Engineer: A methionine stands out on a helix of our target, 6,7-dimethyl-8-ribityllumazine synthase from Gammaproteobacteria, with a 65-residue minibinder gathered around it.

Target: MRSRASAWKSSSSSMRGTSTVAAGASNPKILVVTADYYEDLGKLLEKGARERFLEAGVAEERILLRRVPGCWELPLEVRRLVRLHAPDAVAALGVLIRGETDHYDHIARECCAGLMRVGLEEDIHVALGVLTCRNRAQAEDRCGVRSPERNKGREAANAILRILPADSG

Starting binder: GEEELADAFYALYQQAQDNDDDDDEDFASKILSGFYKIAREYYGDLSEEKLQRYIDNMFLVFFSR

Co-folded model of the target and the binder:
């Protein structure tokens, strides 16, 4: 028996028969903000997250996709978009590669700490899909190039889906 | 204060990512407890339930297989 299926099933029983009405109320609004300094890898992370939300039944119009130039911009843009759109959760996605990303440690540190602050201060779930990689091969693996199920954007969506039905409100 | 929070958070974040391919339940639990402790130290006014949920959500990316 899969625990994810059980949890989802138990939360949906009251919505039978009128799914379109319940979709708006029970269909979460998701914000996906992707840093695309590595455009090809950012696209893979975003795609992995988006597809996972669609598989779970989140309506396409409830998934707001936004891009920033790099991970440095993620905390500020996420905070601004959270305040503007009041989403139910955020997937913050990006890639940093040591030896290729200028100011790697400074950007990674500010991005991670800033996103934690936004989540706690704005009272919103933020799945942290910002990858700090030693090299491009590791980044590609974590973006699902060889194995789509290893896509960390997809795993960020999984993390959100496990939390959202219990705290939509 | 905030600089110390960012340093401690980043150190744990790097450990989580460096060990994402050989997960031990004890290791994952230790990392999550570390994040919880750091967040609680700086945001102790938030409910313990809320802090734990945010920490779990933030790092499930690295411990879900």
């Amino acid at each position: 028996m899969r625990s994810r299926a059980s949890a989802w099933k138990s939360s949906s029983s009251s919505m039978r028969g009128t799914s379109t009405v319940a979709a708006g109320a029970s269909n979460p609004k998701i914000l996906v903000v992707t840093a695309d300094y590595y455009e090809d890898l950012g696209k893979l992370l975003e795609k992995g997250a988006r597809e996972r939300f669609l598989e779970a039944g989140v309506a396409e119009e409830r998934i707001l996709l936004r891009r920033v130039p790099g991970c440095w911009e993620l905390p500020l843009e996420v905070r601004r978009l959270v305040r503007l759109h009041a989403p139910d959760a955020v997937a913050a996605l990006g890639v940093l590669i040591r030896g290729e990303t200028d100011h790697y440690d400074h950007i990674a540190r500010e991005c991670c700490a800033g996103l934690m602050r936004v989540g706690l201060e704005e009272d919103i779930h933020v799945a942290l899909g910002v990858l700090t990689c030693r090299n491009r091969a590791q980044a590609e693996d974590r973006c699902g190039v060889r194995s789509p199920e290893r896509n960390k954007g997809r795993e960020a969506a999984n993390a959100i889906l496990r939390i959202l039905p219990a705290d939509s409100g | 204060g905030e600089e110390e929070l960012a340093d401690a958070f980043y150190a744990l974040y790097q450990q989580a990512q460096d060990n994402d391919d050989d997960d031990d339940e004890d290791f994952a639990s230790k990392i999550l407890s570390g994040f919880y402790k750091i967040a609680r130290e700086y945001y102790g006014d938030l409910s313990e339930e809320k802090l734990q949920r945010y920490i779990d959500n933030m790092f499930l990316v690295f411990f879900s297989r």

Analyst: That is target M116, in a hydrophobic patch with C112, L120 and L128, bordered by charged residues. The binder faces it mainly with helices 1 and 3. All structures and outcomes here are computer predictions, with no binding measurements behind them.

Engineer: The first round changes the binder's helix 1 with L5→I. What happens?

Analyst: The modelled interaction stays about level with the reference, our best design so far. Leucine rests against target M116, whereas isoleucine only grazes it, so that close fit seems dispensable. We keep leucine.

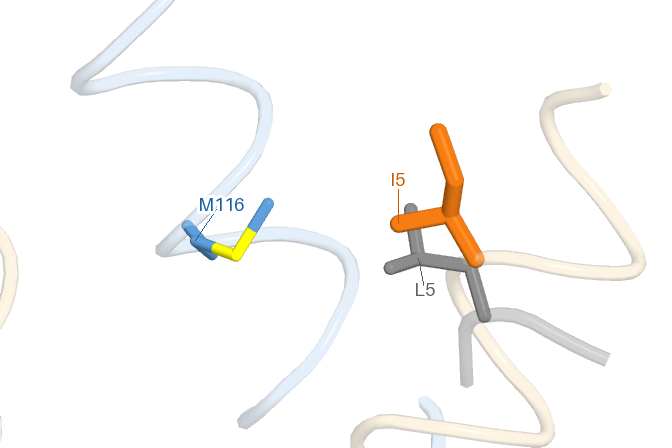
L5→I beside target M116, with the old side chain gray, the new one orange and target residues blue. The close-ups each come from a single predicted structure, whose polar contacts are dashed; some don't hold up in repeat predictions, and the text doesn't count them.

Engineer: And M58→L, in helix 3?

Analyst: Predicted strength hardly moves. Methionine reaches target L115, M116 and L128, while the shorter, branched leucine retains only M116, apparently at little cost.

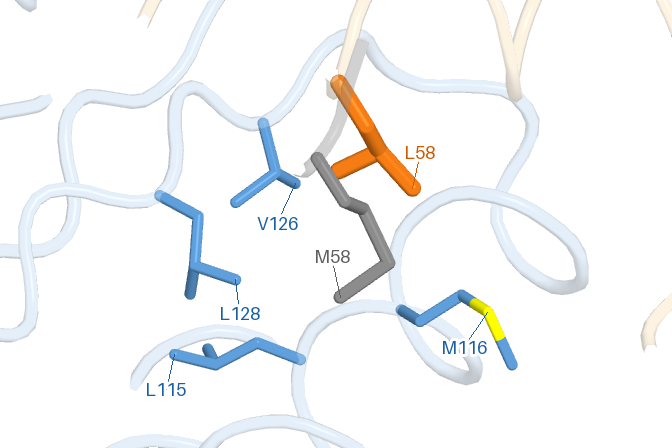
M58→L with target L115, M116, V126 and L128.

Engineer: What about M58→P?

Analyst: The modelled interaction gets weaker. No reliable placement emerges, so the new contacts are unknown. Proline lacks the backbone NH needed within a helix, and probably distorts helix 3.

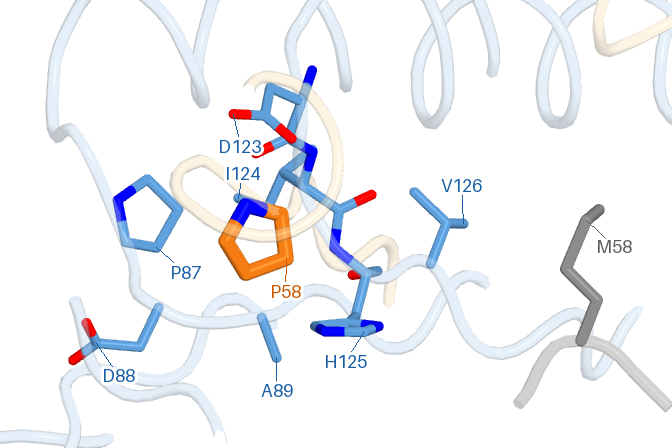
M58→P laid onto the reference pose, near target D123, I124, H125 and V126.

Engineer: And M58→A?

Analyst: It leaves the modelled interaction much as it was. Alanine only brushes target M116, and binder L5 loses its contact there. With leucine and alanine both tolerated, helix shape may matter more here than bulk. Methionine stays.

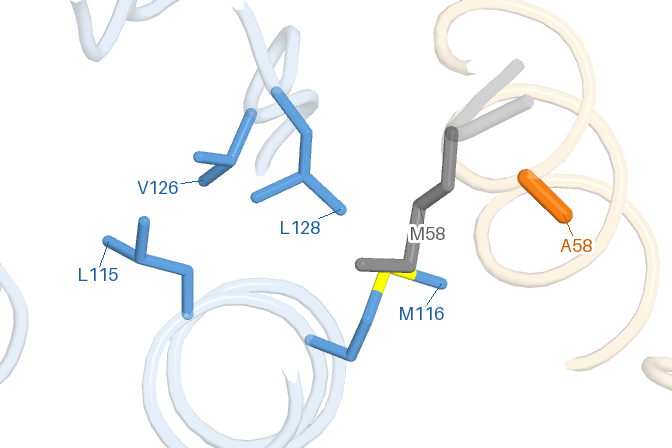
M58→A with target L115, M116, V126 and L128.

Engineer: What does Y54→K do, a turn earlier in that helix?

Analyst: There is no clear shift in predicted strength. Tyrosine lies across target G119, L120 and D123 to H125, hydrogen bonding to D123 and I124. Lysine covers only L120 and D123, but its salt bridge to D123 may compensate. The starting design remains the reference.

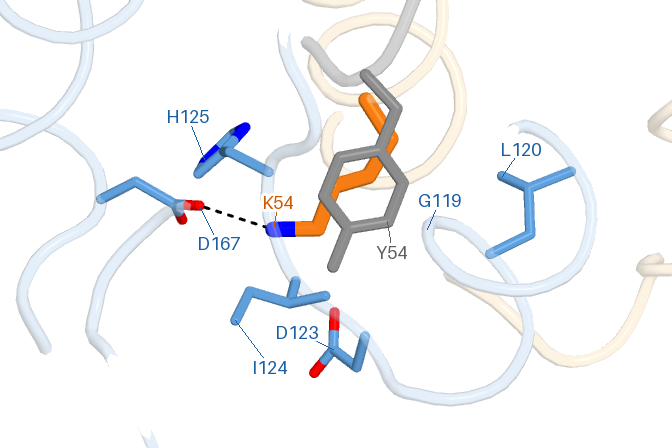
Y54→K with target G119, L120, D123, I124 and H125.

Engineer: How does N57→S fare, also in helix 3?

Analyst: The modelled interaction gets stronger. Asparagine hydrogen bonds to the backbone of target A127 and A159. Serine instead touches and hydrogen bonds to H125, while keeping contact with I163. Elsewhere, binder F62 gains target L128, though some other contacts lapse. The smaller side chain may let the helix settle better. S57 joins the reference.

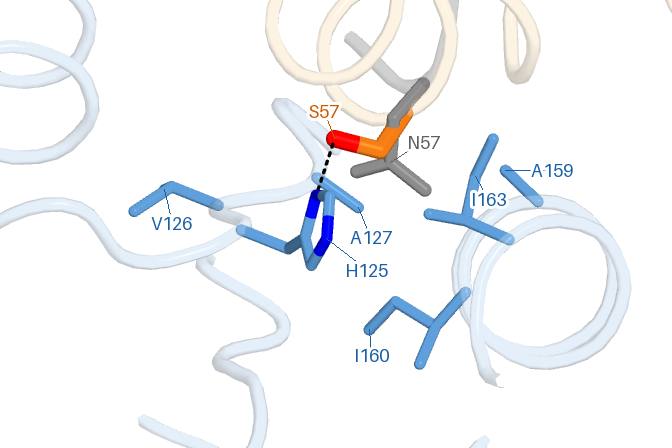
N57→S with target H125, A127, A159 and I163.

Engineer: What comes of Q17→E, near the end of helix 1?

Analyst: A weaker modelled interaction. Glutamine hydrogen bonds to the backbone of target V130 and T132, and also to the T132 side chain and R142. Glutamate merely skims T132. It has a similar shape but cannot donate hydrogen bonds, which probably undoes the network.

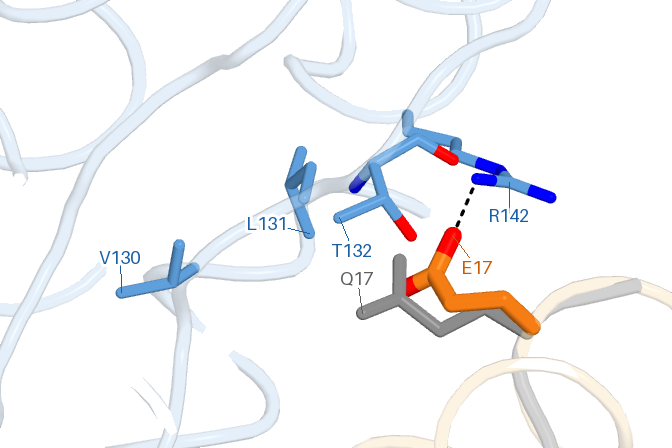
Q17→E with target V130, L131, T132 and R142.

Engineer: And Q17→F?

Analyst: The predicted interaction becomes far weaker, and the binder has no dependable position. A bulky ring can replace none of glutamine's side-chain hydrogen bonds and may crowd the target strand. Q17 stays.

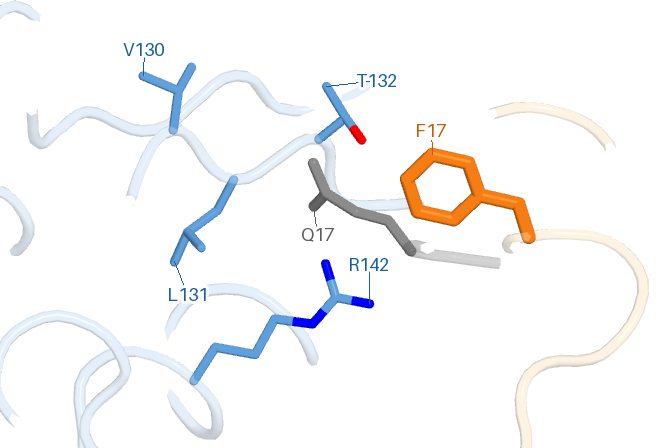
Q17→F laid onto the reference pose, with target V130, L131, T132 and R142.

Engineer: The next round is Y10→A, midway along helix 1.

Analyst: That weakens the modelled interaction. Tyrosine lies against target D105, A108 and R109 and hydrogen bonds to D105, while alanine keeps only R109. New polar contacts elsewhere apparently cannot make up for the ring, so we retain tyrosine.

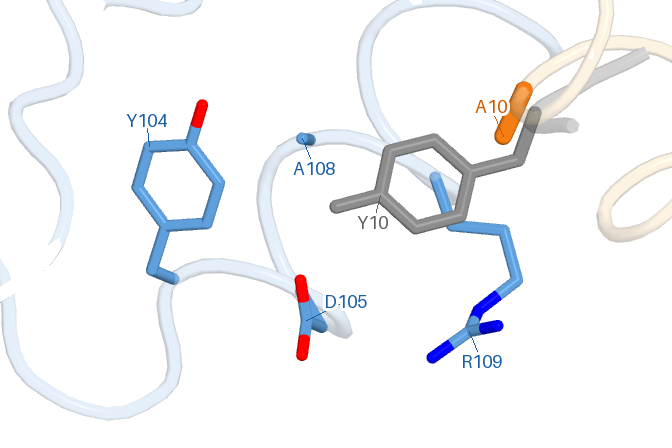
Y10→A with target D105, A108 and R109.

Engineer: What about V61→P, late in helix 3?

Analyst: Predicted strength holds roughly steady. Valine touches target K152, E155 and A156, with a backbone hydrogen bond to K152. Proline gives up K152 and picks up A159. It may be tolerated because little helix remains beyond it to disturb. The reference keeps valine.

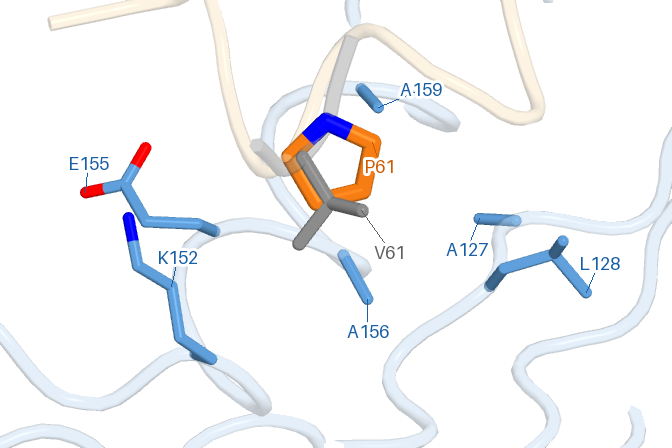
V61→P with target K152, E155, A156 and A159.

Engineer: And A6→N, early in helix 1?

Analyst: The modelled interaction gets far stronger. Alanine scarcely reaches target R109 and A113, whereas asparagine sits against A113 and hydrogen bonds to R117. Binder E2, L5 and F9 also gain contact with target R117, M116 and L128, respectively, although binder Y10 loses D105. The longer polar side chain may seat this helix better. N6 is carried forward with S57.

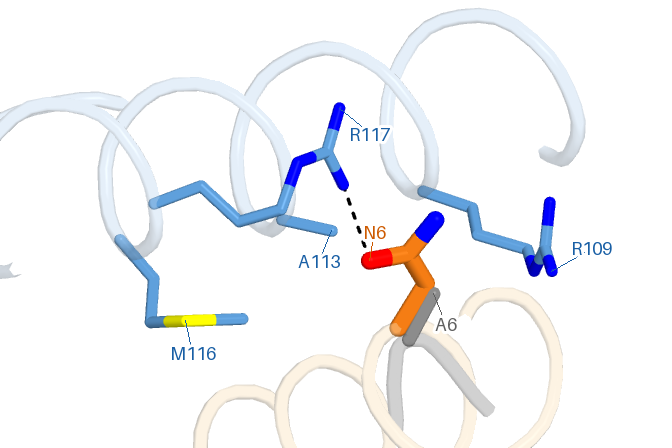
A6→N with target R109, A113, M116 and R117.

Engineer: One turn along, what does F9→M do?

Analyst: The interaction comes out weaker in the prediction. Phenylalanine spans target C112, M116 and L128. Methionine trades L128 for A113, and binder Y13 loses its hydrogen bond to the L128 backbone. A rigid ring probably bridges the target's helix and strand better than a flexible chain. F9 stays.

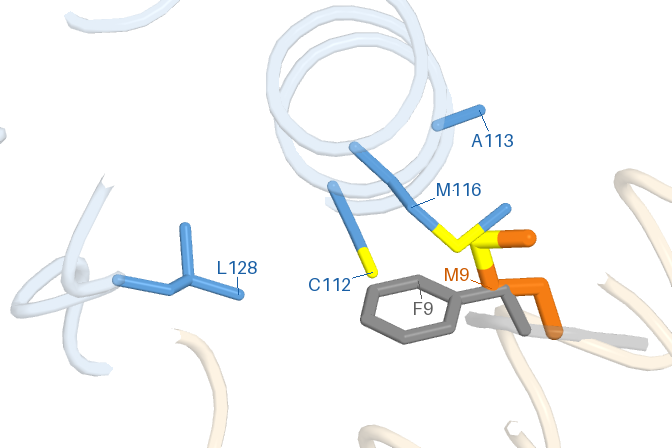
F9→M with target C112, A113, M116 and L128.

Engineer: How about I55→E, in helix 3?

Analyst: Far weaker, in the model. Isoleucine leans on target L120, and with glutamate no trustworthy arrangement appears. Placing a charge in that hydrophobic setting is probably costly, and the change is dropped.

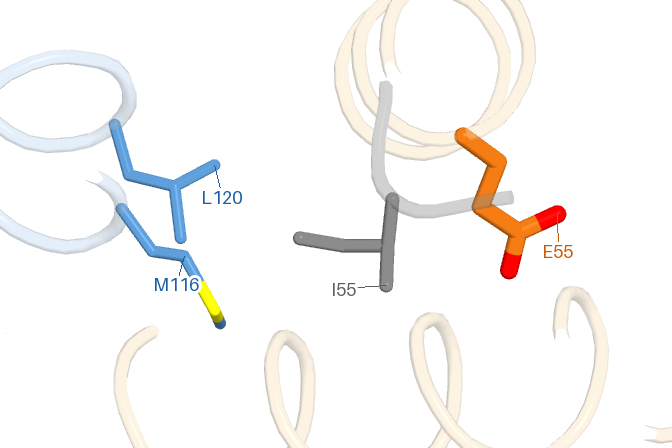
I55→E with target M116 and L120.

Engineer: And F35→S, in helix 2?

Analyst: The modelled interaction weakens sharply. Phenylalanine touches target M116, while serine makes no consistent target contact, and binder I55 loses target L120. The ring may both cover the methionine and brace the binder's fold. We keep F35.

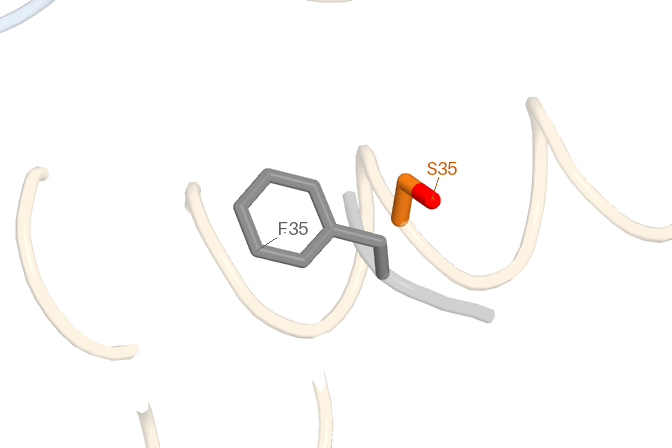
F35→S, with the old binder laid onto the new pose and no target residue near enough to draw.

Engineer: What does Y54→K do on the current reference?

Analyst: This time the modelled interaction gets stronger. Lysine preserves tyrosine's contacts with target D123, I124 and H125, and replaces a hydrogen bond to the D123 backbone with a salt bridge to its side chain. Binder M58 also gains target G119 and L120. Earlier, this change sacrificed coverage. With N6 and S57 present, it seems to add charge pairing without that cost. K54 enters the reference.

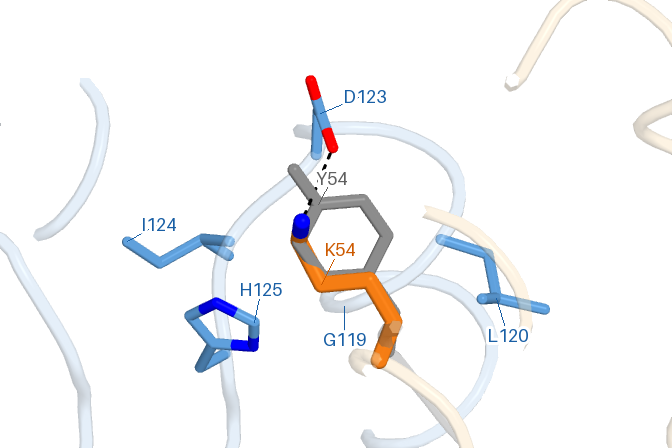
Y54→K with target G119, L120, D123, I124 and H125.

Engineer: And E2→A, at the start of helix 1?

Analyst: The predicted interaction is essentially unchanged. Glutamate forms a salt bridge with target R117 but also sits near the negative E121, and alanine hardly reaches R117. Losing an attraction and a repulsion together may cancel out. E2 stays.

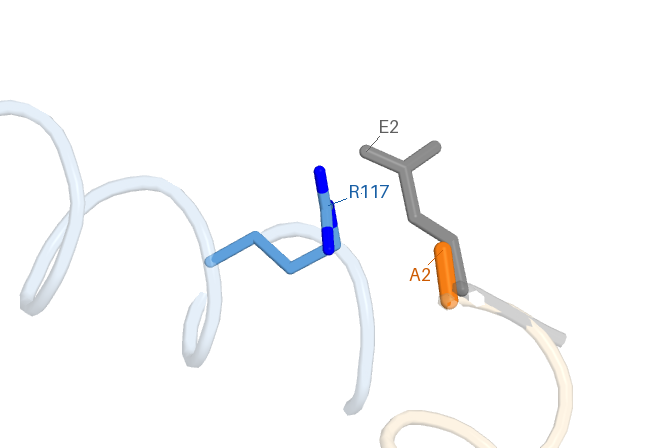
E2→A beside target R117.

Engineer: Which design comes out best overall?

Analyst: The one combining A6→N, Y54→K and N57→S, whose modelled interaction is far stronger than the starting binder's.

Final binder: GEEELNDAFYALYQQAQDNDDDDDEDFASKILSGFYKIAREYYGDLSEEKLQRKIDSMFLVFFSR

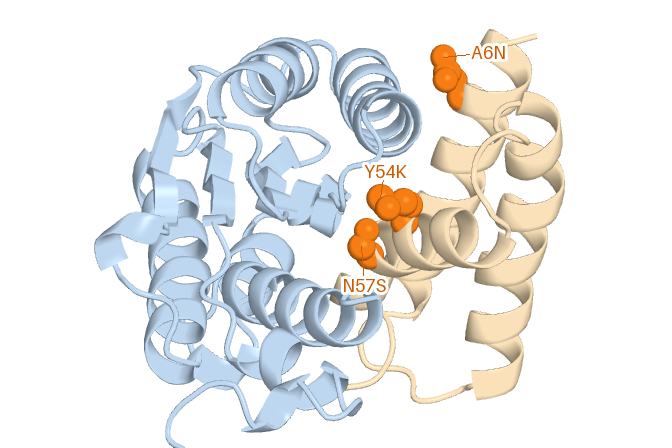
The final complex, with the target pale blue, the binder pale orange and the side chains from A6→N, Y54→K and N57→S as orange spheres.

Engineer: So what does this target want from a binder?

Analyst: The predictions favor hydrophobic cover around target M116, with aromatic rings at binder positions 9 and 35 and a nonpolar residue at 55. They also favor tyrosine at 10, against target A108 and R109, and glutamine at 17, whose amide bonds to the target strand at V130 and T132.

Around that core, they prefer asparagine at 6 beside target A113, although its hydrogen bond to R117 is absent from the final model. A small serine suits 57, near target H125, and lysine at 54 pairs with target D123, helping only in the later background.

Binder positions 2, 5, 58 and 61 tolerate some substitution. The predictions argue against proline at 58, a negative charge at 55, glutamate or a bulky ring at 17, and removing the rings at 9, 10 or 35.